Mutations in an antibody Fv directed at ClpS

The target is the ATP-dependent Clp protease adaptor ClpS.

Target sequence: MLKRVLATTLPDTDVEALQRALNERLPRYAVILYNDDYHAMDYVVEALVKSVPDLIVEEAVGIMFEAHNTGSAVVIVCLLEQAELYRDRIQSYGLGAGIKKE

Starting Fv, numbered sequentially along each chain: VH: QVQLVQSGAEVKKPGASVKVSCKASGYTATIYAIEWVRQAPRQGLEWMGEIFIDYDYIRLNQKFKDRVTMTRDTSTSTVYMELSSLRSEDTAVYYCARREFLDAPGYWGQGTLVTVSS VL: DIVMTQTPLSLSVTPGQPASISCRSSQSSVYLGAERNLYWYLHKPGQPPQLLIYEASKRFSGVPDRFSGSGSGTDFTLKISRVEAEDVGVYYCMQMFQTPHTFGGGTKVEIK

A model of the two together, with the target as the first chain:
């Protein structure tokens, strides 16, 4: 939306700089994993790593243990569109996931 | 090499409790669990639960949730499984097995026969 | 709970002949591939269970190559290309996709 409007009214180098500035101000969203007493721990970790490319196994283990111990855990903090994608991927594995505005 | 040594056989009366120990040696993994599996006479294998040694994490088969307690002593690398309110159908050989995270239980203890009789 | 159904319940095999054991799960774990969470054990009299196959098809350390596993979805097979006397015992499949982890009912293998 804003990207297309800016692209039609400004030079290319100015558009890129403005887009970076606007992105820095956009609200962030936490992707939340909820505890799951149904699936095995190994399944949950594998689902996280496959759903969120930036996660490594050790991070996913920590997230899974936190969700187990406290009821939920933050998976990653990112922009809305990416948070929605990750939430949907995690949910496609049959796991409880949501997003919260930071 | 990983070795698991269990405590010896026990004879108990109905209503009592039994606590079986499982001492691990030779391990180097950073994340592993001890699985508990039992076999009653002329029956198959039955998973009771698991405990991760370095984490406060226990998963129990709901069949046993109210009667099973799993604890650990990291200083001796020993895990304990306690089964309370014993019944005659709890007569079984109880095994501990070590599972590294994202792997199958590949190393098993020798088994502990628990006999529950009047 | 996931039910693992093994067939047959028992096999009587002439030494040197092949054997085949089937395991079927009551649920598919198509999200991650059920094969990653499927294992085969041999339980010999007087010994603890021993792991033969992990991830449905991979042989555990020290397991002879006459043992092979295959399958995906809900249907899995353990094959022994040439049964030997030391292969006598009860074979179990196991799933670790969901808790409780569950075993099949077992298949007793005997020598004729």
């Amino acid at each position: 939306m804003l990207k297309r409007v800016l692209a039609t009214t400004l030079p290319d180098t100015d558009v890129e700089a403005l887009q970076r500035a606007l992105n820095e101000r956009l609200p962030r969203y936490a992707v939340i994993l909820y505890n799951d007493d149904y699936h095995a721990m190994d399944y949950v970790v594998e689902a996280l790593v496959k759903s969120v490319p930036d996660l490594i196994v050790e991070e996913a283990v920590g997230i899974m243990f936190e969700a187990h111990n406290t009821g939920s855990a933050v998976v990653i903090v990112c922009l809305l569109e990416q948070a929605e994608l990750y939430r949907d991927r995690i949910q496609s594995y049959g796991l409880g996931a949501g997003i919260k505005k930071e | 090499q990983v070795q698991l040594v269990q405590s010896g056989a026990e004879v108990k009366k109905p209503g009592a409790s039994v606590k079986v120990s499982c001492k691990a040696s030779g391990y180097t993994a950073t994340i592993y669990a001890i699985e508990w599996v039992r076999q009653a006479p002329r029956q198959g294998l039955e998973w009771m639960g698991e405990i991760f040694i370095d984490y406060d994490y226990i998963r129990l088969n709901q069949k046993f949730k109210d009667r099973v307690t799993m604890t650990r002593d990291t200083s001796t690398s020993t895990v304990y499984m306690e089964l309370s309110s014993l019944r005659s159908e709890d007569t079984a050989v109880y095994y501990c097995a070590r599972r590294e995270f994202l792997d199958a239980p590949g190393y098993w203890g020798q088994g502990t026969l628990v006999t529950v009789s009047s | 709970d996931i039910v693992m159904t093994q067939t047959p319940l028992s096999l009587s095999v002439t030494p040197g002949q092949p054997a085949s054991i089937s395991c079927r799960s009551s649920q598919s774990s198509v999200y991650l591939g059920a094969e990653r969470n499927l294992y085969w054990y041999l339980h010999k009299p007087g010994q603890p269970p021993q792991l033969l196959i992990y991830e449905a098809s991979k042989r555990f350390s020290g397991v002879p190559d006459r043992f092979s596993g295959s399958g995906s979805g809900t249907d899995f097979t353990l094959k022994i290309s040439r049964v030997e006397a030391e292969d006598v015992g009860v074979y179990y499949c196991m799933q670790m996709f969901q808790t409780p982890h569950t075993f099949g009912g077992g298949t007793k293998v005997e020598i004729k």

All structures and binding changes described here are computed predictions, not measurements.

The first candidate combines VH I58L, VH R99N and VL M96W. In the starting design, the initial reference, VH Arg99 forms a salt bridge with target Asp42, while VH Ile58 and VL Met96 graze target His68 and Ala40, respectively. The combination seems to hurt predicted binding. No reliable complex emerges, so losing the charge pair is only one possible cause.

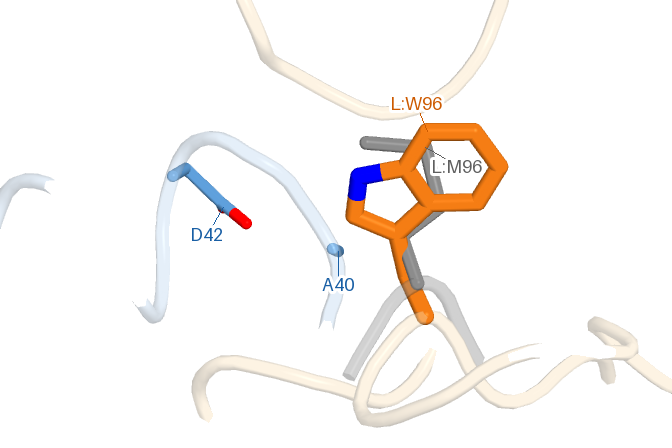
VL M96W beside target Ala40 and Asp42, with the old side chain gray, the new one orange and target residues blue. Throughout, dashed lines are the polar contacts of just the one model drawn; the text goes by what most predictions agree on, which may be fewer bonds.

VH I31F and Y57L alter an isoleucine resting on target Val61 and a tyrosine covering target Met41, Met64, Phe65 and His68. Judged against the reference, the pair confers diminished predicted binding. Its placement is uncertain, but leucine may cover the patch poorly, or phenylalanine may crowd its site.

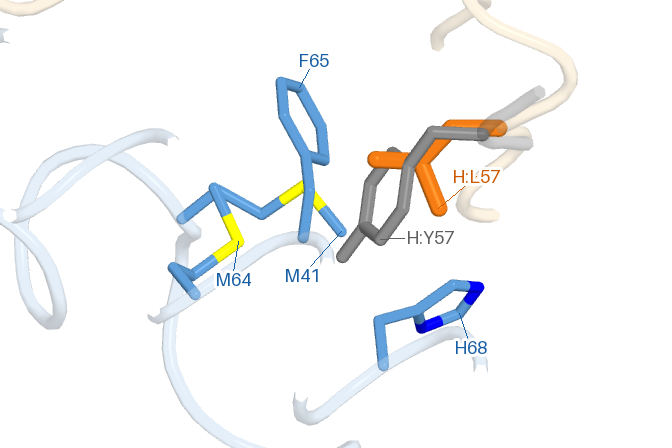
VH Y57L with target Met41, Met64, Phe65 and His68.

VL H101L replaces a histidine in marginal contact with target Ala40. The prediction classifies this mutant as affinity-neutral, and the reference stands. Leucine is equally peripheral, which may explain the tolerance, although VL Leu32 loses contact with target Lys50.

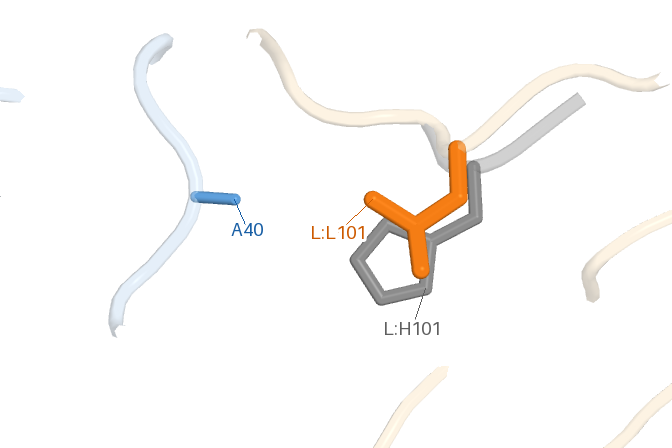
VL H101L with target Ala40.

VH F52Y adds a hydroxyl to a ring lying against target Met41. Under this mutation, predicted affinity holds steady, and the reference is unchanged. Tyrosine keeps that contact and hydrogen-bonds to target Asp42, a gain perhaps offset by lost VL packing against target Ala40, Glu46 and Lys50.

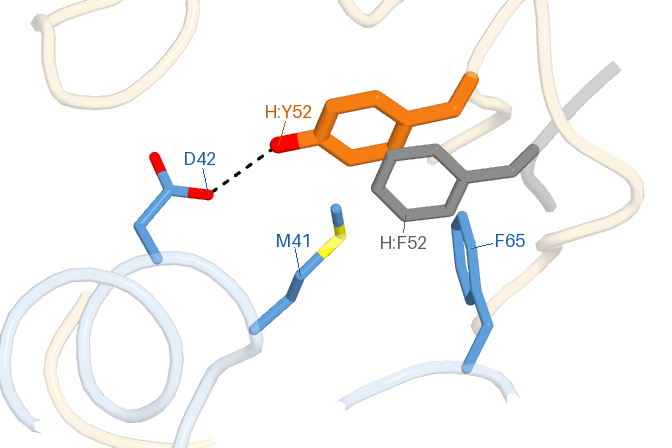
VH F52Y with target Met41, Asp42 and Phe65.

VH R99N and D103E change the arginine paired with target Asp42 and an aspartate that brushes the same residue. The computed verdict is worsened binding. No dependable pose results, but removing a positive charge while keeping an acid near the target carboxylate is plausibly unfavorable.

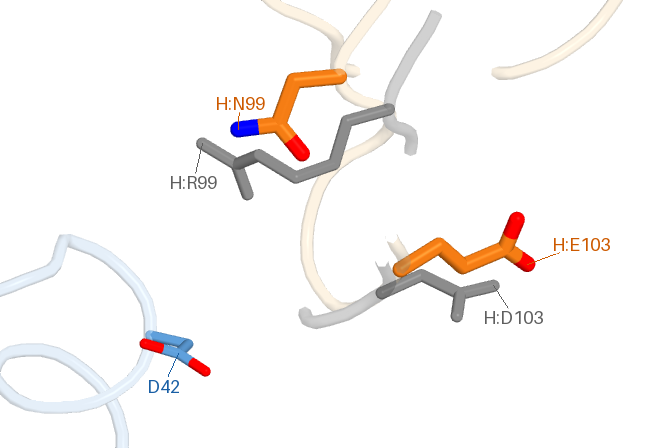
VH R99N and D103E with target Asp42.

VH Y55V puts a short, branched side chain where tyrosine meets target Phe65. The change seems to hurt modelled binding. The new contacts are unresolved, though valine probably lacks the reach of the ring.

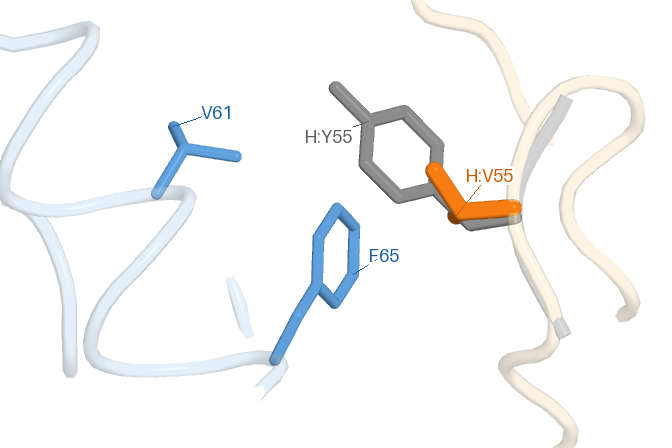
VH Y55V with target Val61 and Phe65.

The next candidate carries VH R99K, VH F101L and VL R36N. The VH and VL arginines form salt bridges with target Asp42 and Glu46, respectively, and the phenylalanine contacts target Met41, Asp42, Val45 and Val61. Relative to the reference, the set confers improved predicted binding, and all three are carried forward. VH Lys99 preserves its salt bridge, VH Leu101 retains target Met41 and Val61, and VL Asn36 makes no stable contact. Some packing is lost elsewhere, but the VH Asp56 backbone gains a hydrogen bond to target Asn69, and VH Leu102 reaches target Val57. Smaller side chains may let the loops settle differently, though no single mutation can be credited.

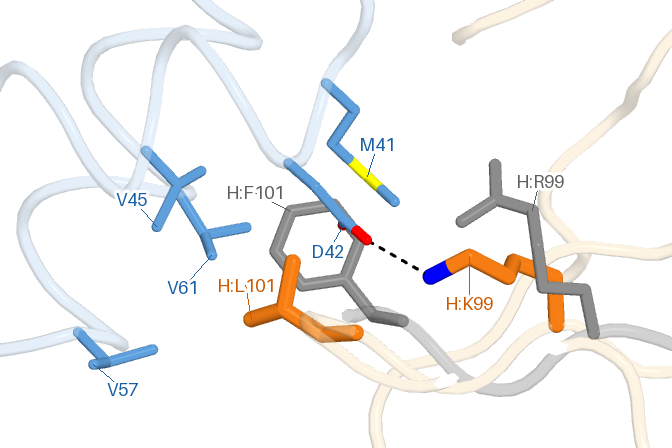
VH F101L and R99K with target Met41, Asp42, Val45, Val57 and Val61.

VH Y55E substitutes an acid for the ring against target Phe65. This mutant is classified as strongly affinity-reducing in the prediction. It cannot be placed reliably, but burying a charge against a nonpolar surface is likely costly.

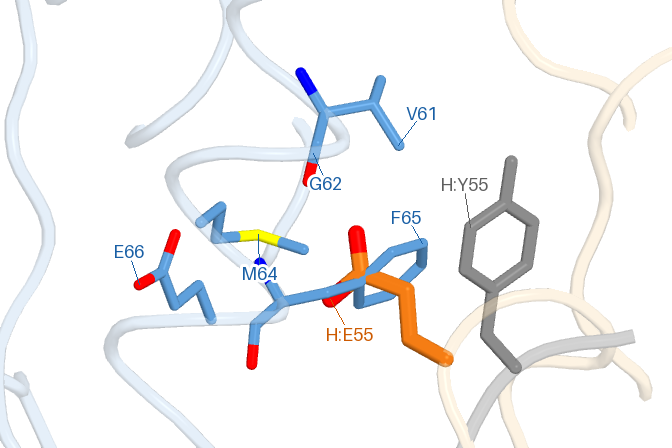
VH Y55E, laid onto the reference pose, with target Val61, Gly62, Met64, Phe65 and Glu66.

VH Y55G removes the same side chain from target Phe65 altogether. Under this mutation, expected affinity goes down sharply. The pose is again uncertain; glycine offers no side-chain packing and may loosen the loop.

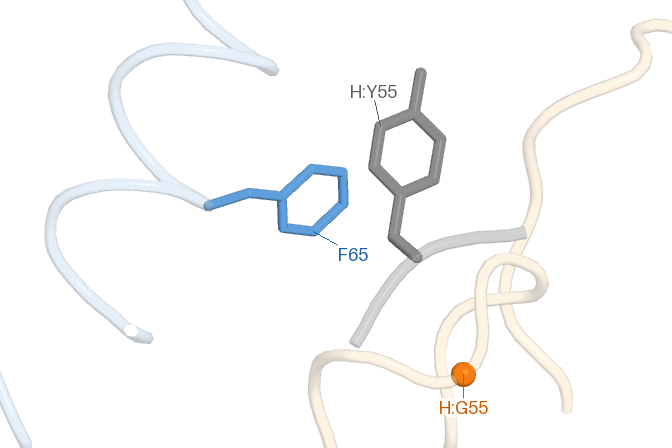
VH Y55G, laid onto the reference pose, with target Phe65.

VH Y55Q offers target Phe65 a neutral amide in place of the tyrosine ring. The predicted verdict is worsened binding. Glutamine maintains the contact, but VH Asp56 loses its bond to target Asn69, and VH Tyr57 trades target Met64 for Met41. Together, the substitutions here suggest that a broad aromatic surface matters more than contact alone.

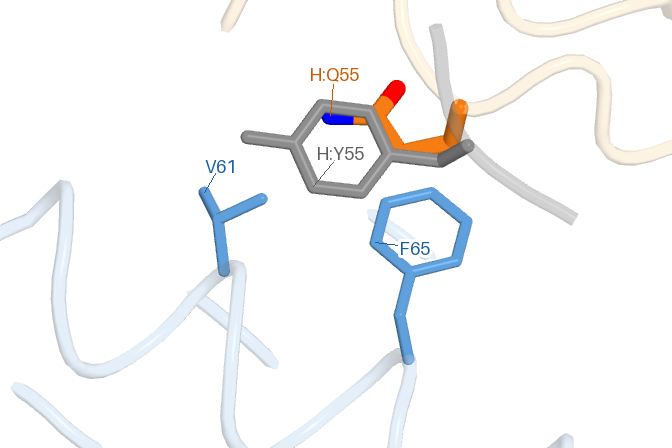
VH Y55Q with target Val61 and Phe65.

VL E35T replaces a glutamate with no persistent target contact. The change seems to help predicted binding, and this candidate becomes the reference. Threonine hydrogen-bonds to target Glu46 through both backbone and side chain, so a likely source of repulsion becomes a bonding partner. Elsewhere, VH Leu101 gains target Val45, and VL Leu32 leaves target Tyr93.

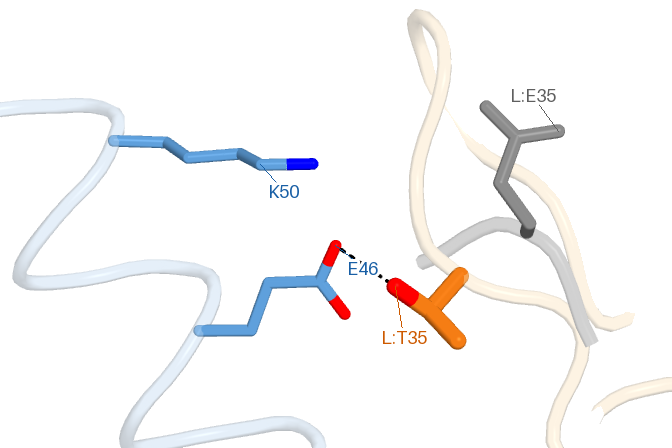
VL E35T with target Glu46 and Lys50.

VH K99Y and VL F97M change the lysine paired with target Asp42 and a phenylalanine bonded backbone to backbone with target Ala40. Compared with the reference, they confer diminished computed binding. VL Met97 keeps the backbone bond and contacts target Tyr43, but VH Tyr99 only skims target Asp42, which now lies near the like-charged VH Glu35. VH Leu101 also loses its hydrophobic contacts. Uncompensated negative charge is a plausible cause, although the mutations are not tested separately.

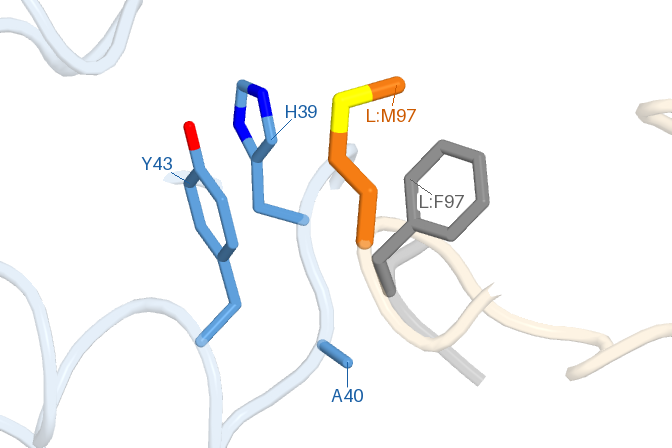
VL F97M with target His39, Ala40 and Tyr43.

VH K99R, VL Y31M and VL T35S alter, respectively, the salt-bridge partner of target Asp42, a ring against target Tyr43 and Tyr93, and the threonine bonded to target Glu46. The predicted classification is strongly affinity-reducing. Arginine keeps the salt bridge, but methionine disengages and serine retains only the side-chain bond. VH Leu101 and Leu102 also lose packing against target valines. The combined losses probably account for the result.

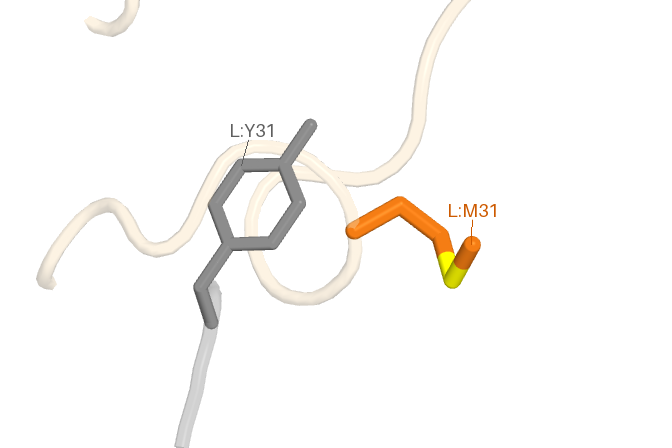
VL Y31M, with the reference binder laid onto the new pose and no target residue close enough to draw.

VH A33F enlarges an alanine that scarcely reaches target Met41. Under this mutation, modelled affinity goes down. The ring settles against that methionine and VL Phe97 gains contact with target His39 and Tyr43, while VH Leu101 loses target Val45. These contacts do not readily explain the decline.

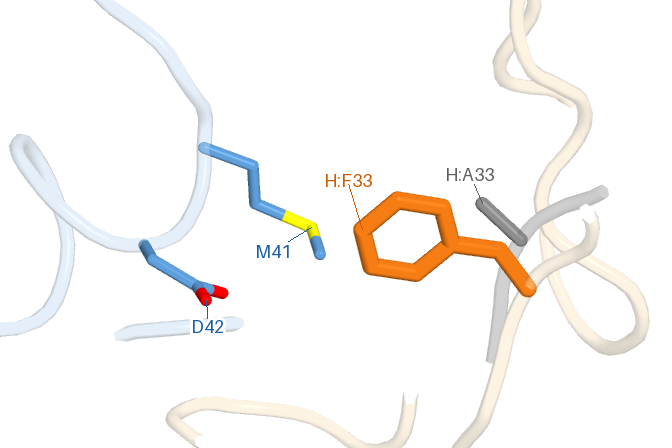
VH A33F with target Met41 and Asp42.

VH F52Y and VL N37Y change a phenylalanine now touching target Met41 and Phe65 and an asparagine grazing target Tyr43. The computed verdict is improved binding, and both enter the reference. VL Tyr37 lies against target Asp42 and Tyr43 and hydrogen-bonds to the target's Asp42 backbone and Glu46. VH Tyr52 keeps only target Met41, and contacts from VH Leu101 to target Val45 and Val61 and from VL Gly33 to target Lys50 lapse. Because VH F52Y alone is neutral in the starting background, VL Tyr37 is the likelier contributor.

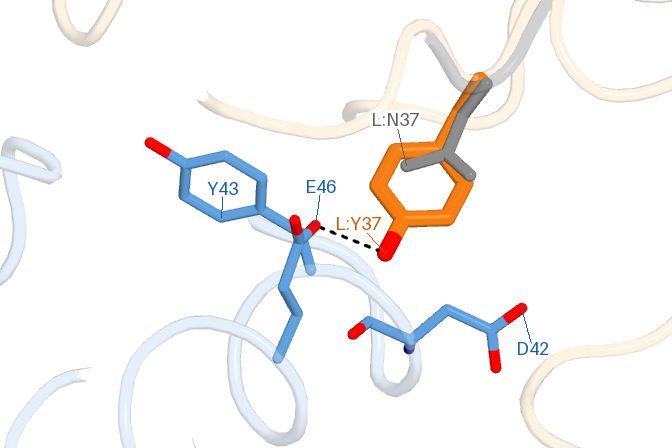
VL N37Y with target Asp42, Tyr43 and Glu46.

VL F97L replaces a residue that contacts target His39 and Tyr43 and shares a backbone hydrogen bond with target Ala40. The change seems to help predicted binding and is retained. Leucine preserves all these interactions, while VL Val30 gains target Tyr93 and VL Thr99 loses a bond to the target Asp37 backbone. Leucine may fit more easily, but the contacts give no clear explanation.

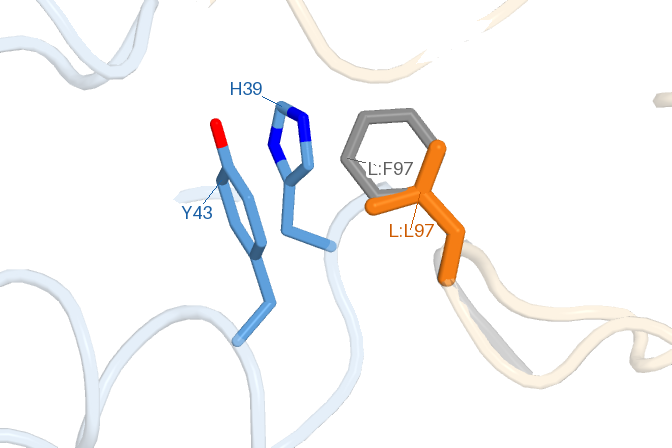
VL F97L with target His39 and Tyr43.

The best design carries VH F52Y, R99K and F101L with VL E35T, R36N, N37Y and F97L. It has a confidently modelled interface and is predicted to bind far better than the starting Fv.

Its sequence: VH: QVQLVQSGAEVKKPGASVKVSCKASGYTATIYAIEWVRQAPRQGLEWMGEIYIDYDYIRLNQKFKDRVTMTRDTSTSTVYMELSSLRSEDTAVYYCARKELLDAPGYWGQGTLVTVSS VL: DIVMTQTPLSLSVTPGQPASISCRSSQSSVYLGATNYLYWYLHKPGQPPQLLIYEASKRFSGVPDRFSGSGSGTDFTLKISRVEAEDVGVYYCMQMLQTPHTFGGGTKVEIK

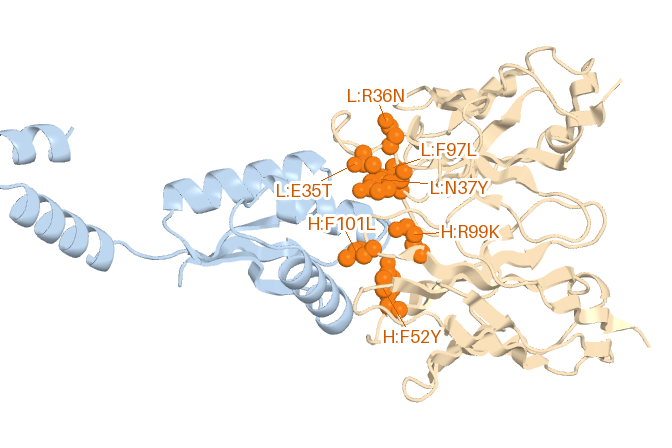
The whole complex, with ClpS pale blue, the Fv pale orange and side chains that differ from the start as orange spheres.

Overall, the predictions favor aromatic residues at VH 55 and, less certainly, VH 57 over the target's nonpolar patch of Met41, Val61, Met64 and Phe65, with leucines at VH 101 and 102 packing nearby. At the target's acidic residues, they favor a positive charge at VH 99 for Asp42 and neutral hydrogen-bond donors, VL Thr35 and Tyr37, for Glu46. The preferred interface also keeps VL Tyr31 against target Tyr93, leucine at VL 97 against target His39 and Tyr43, and backbone bonds from VL 97 and 99 to target Ala40 and Tyr38. The predictions disfavor small or nonaromatic polar residues at VH 55, a bulky ring at VH 33, an acid at VL 35 and, on evidence from combined mutations only, loss of the charge at VH 99.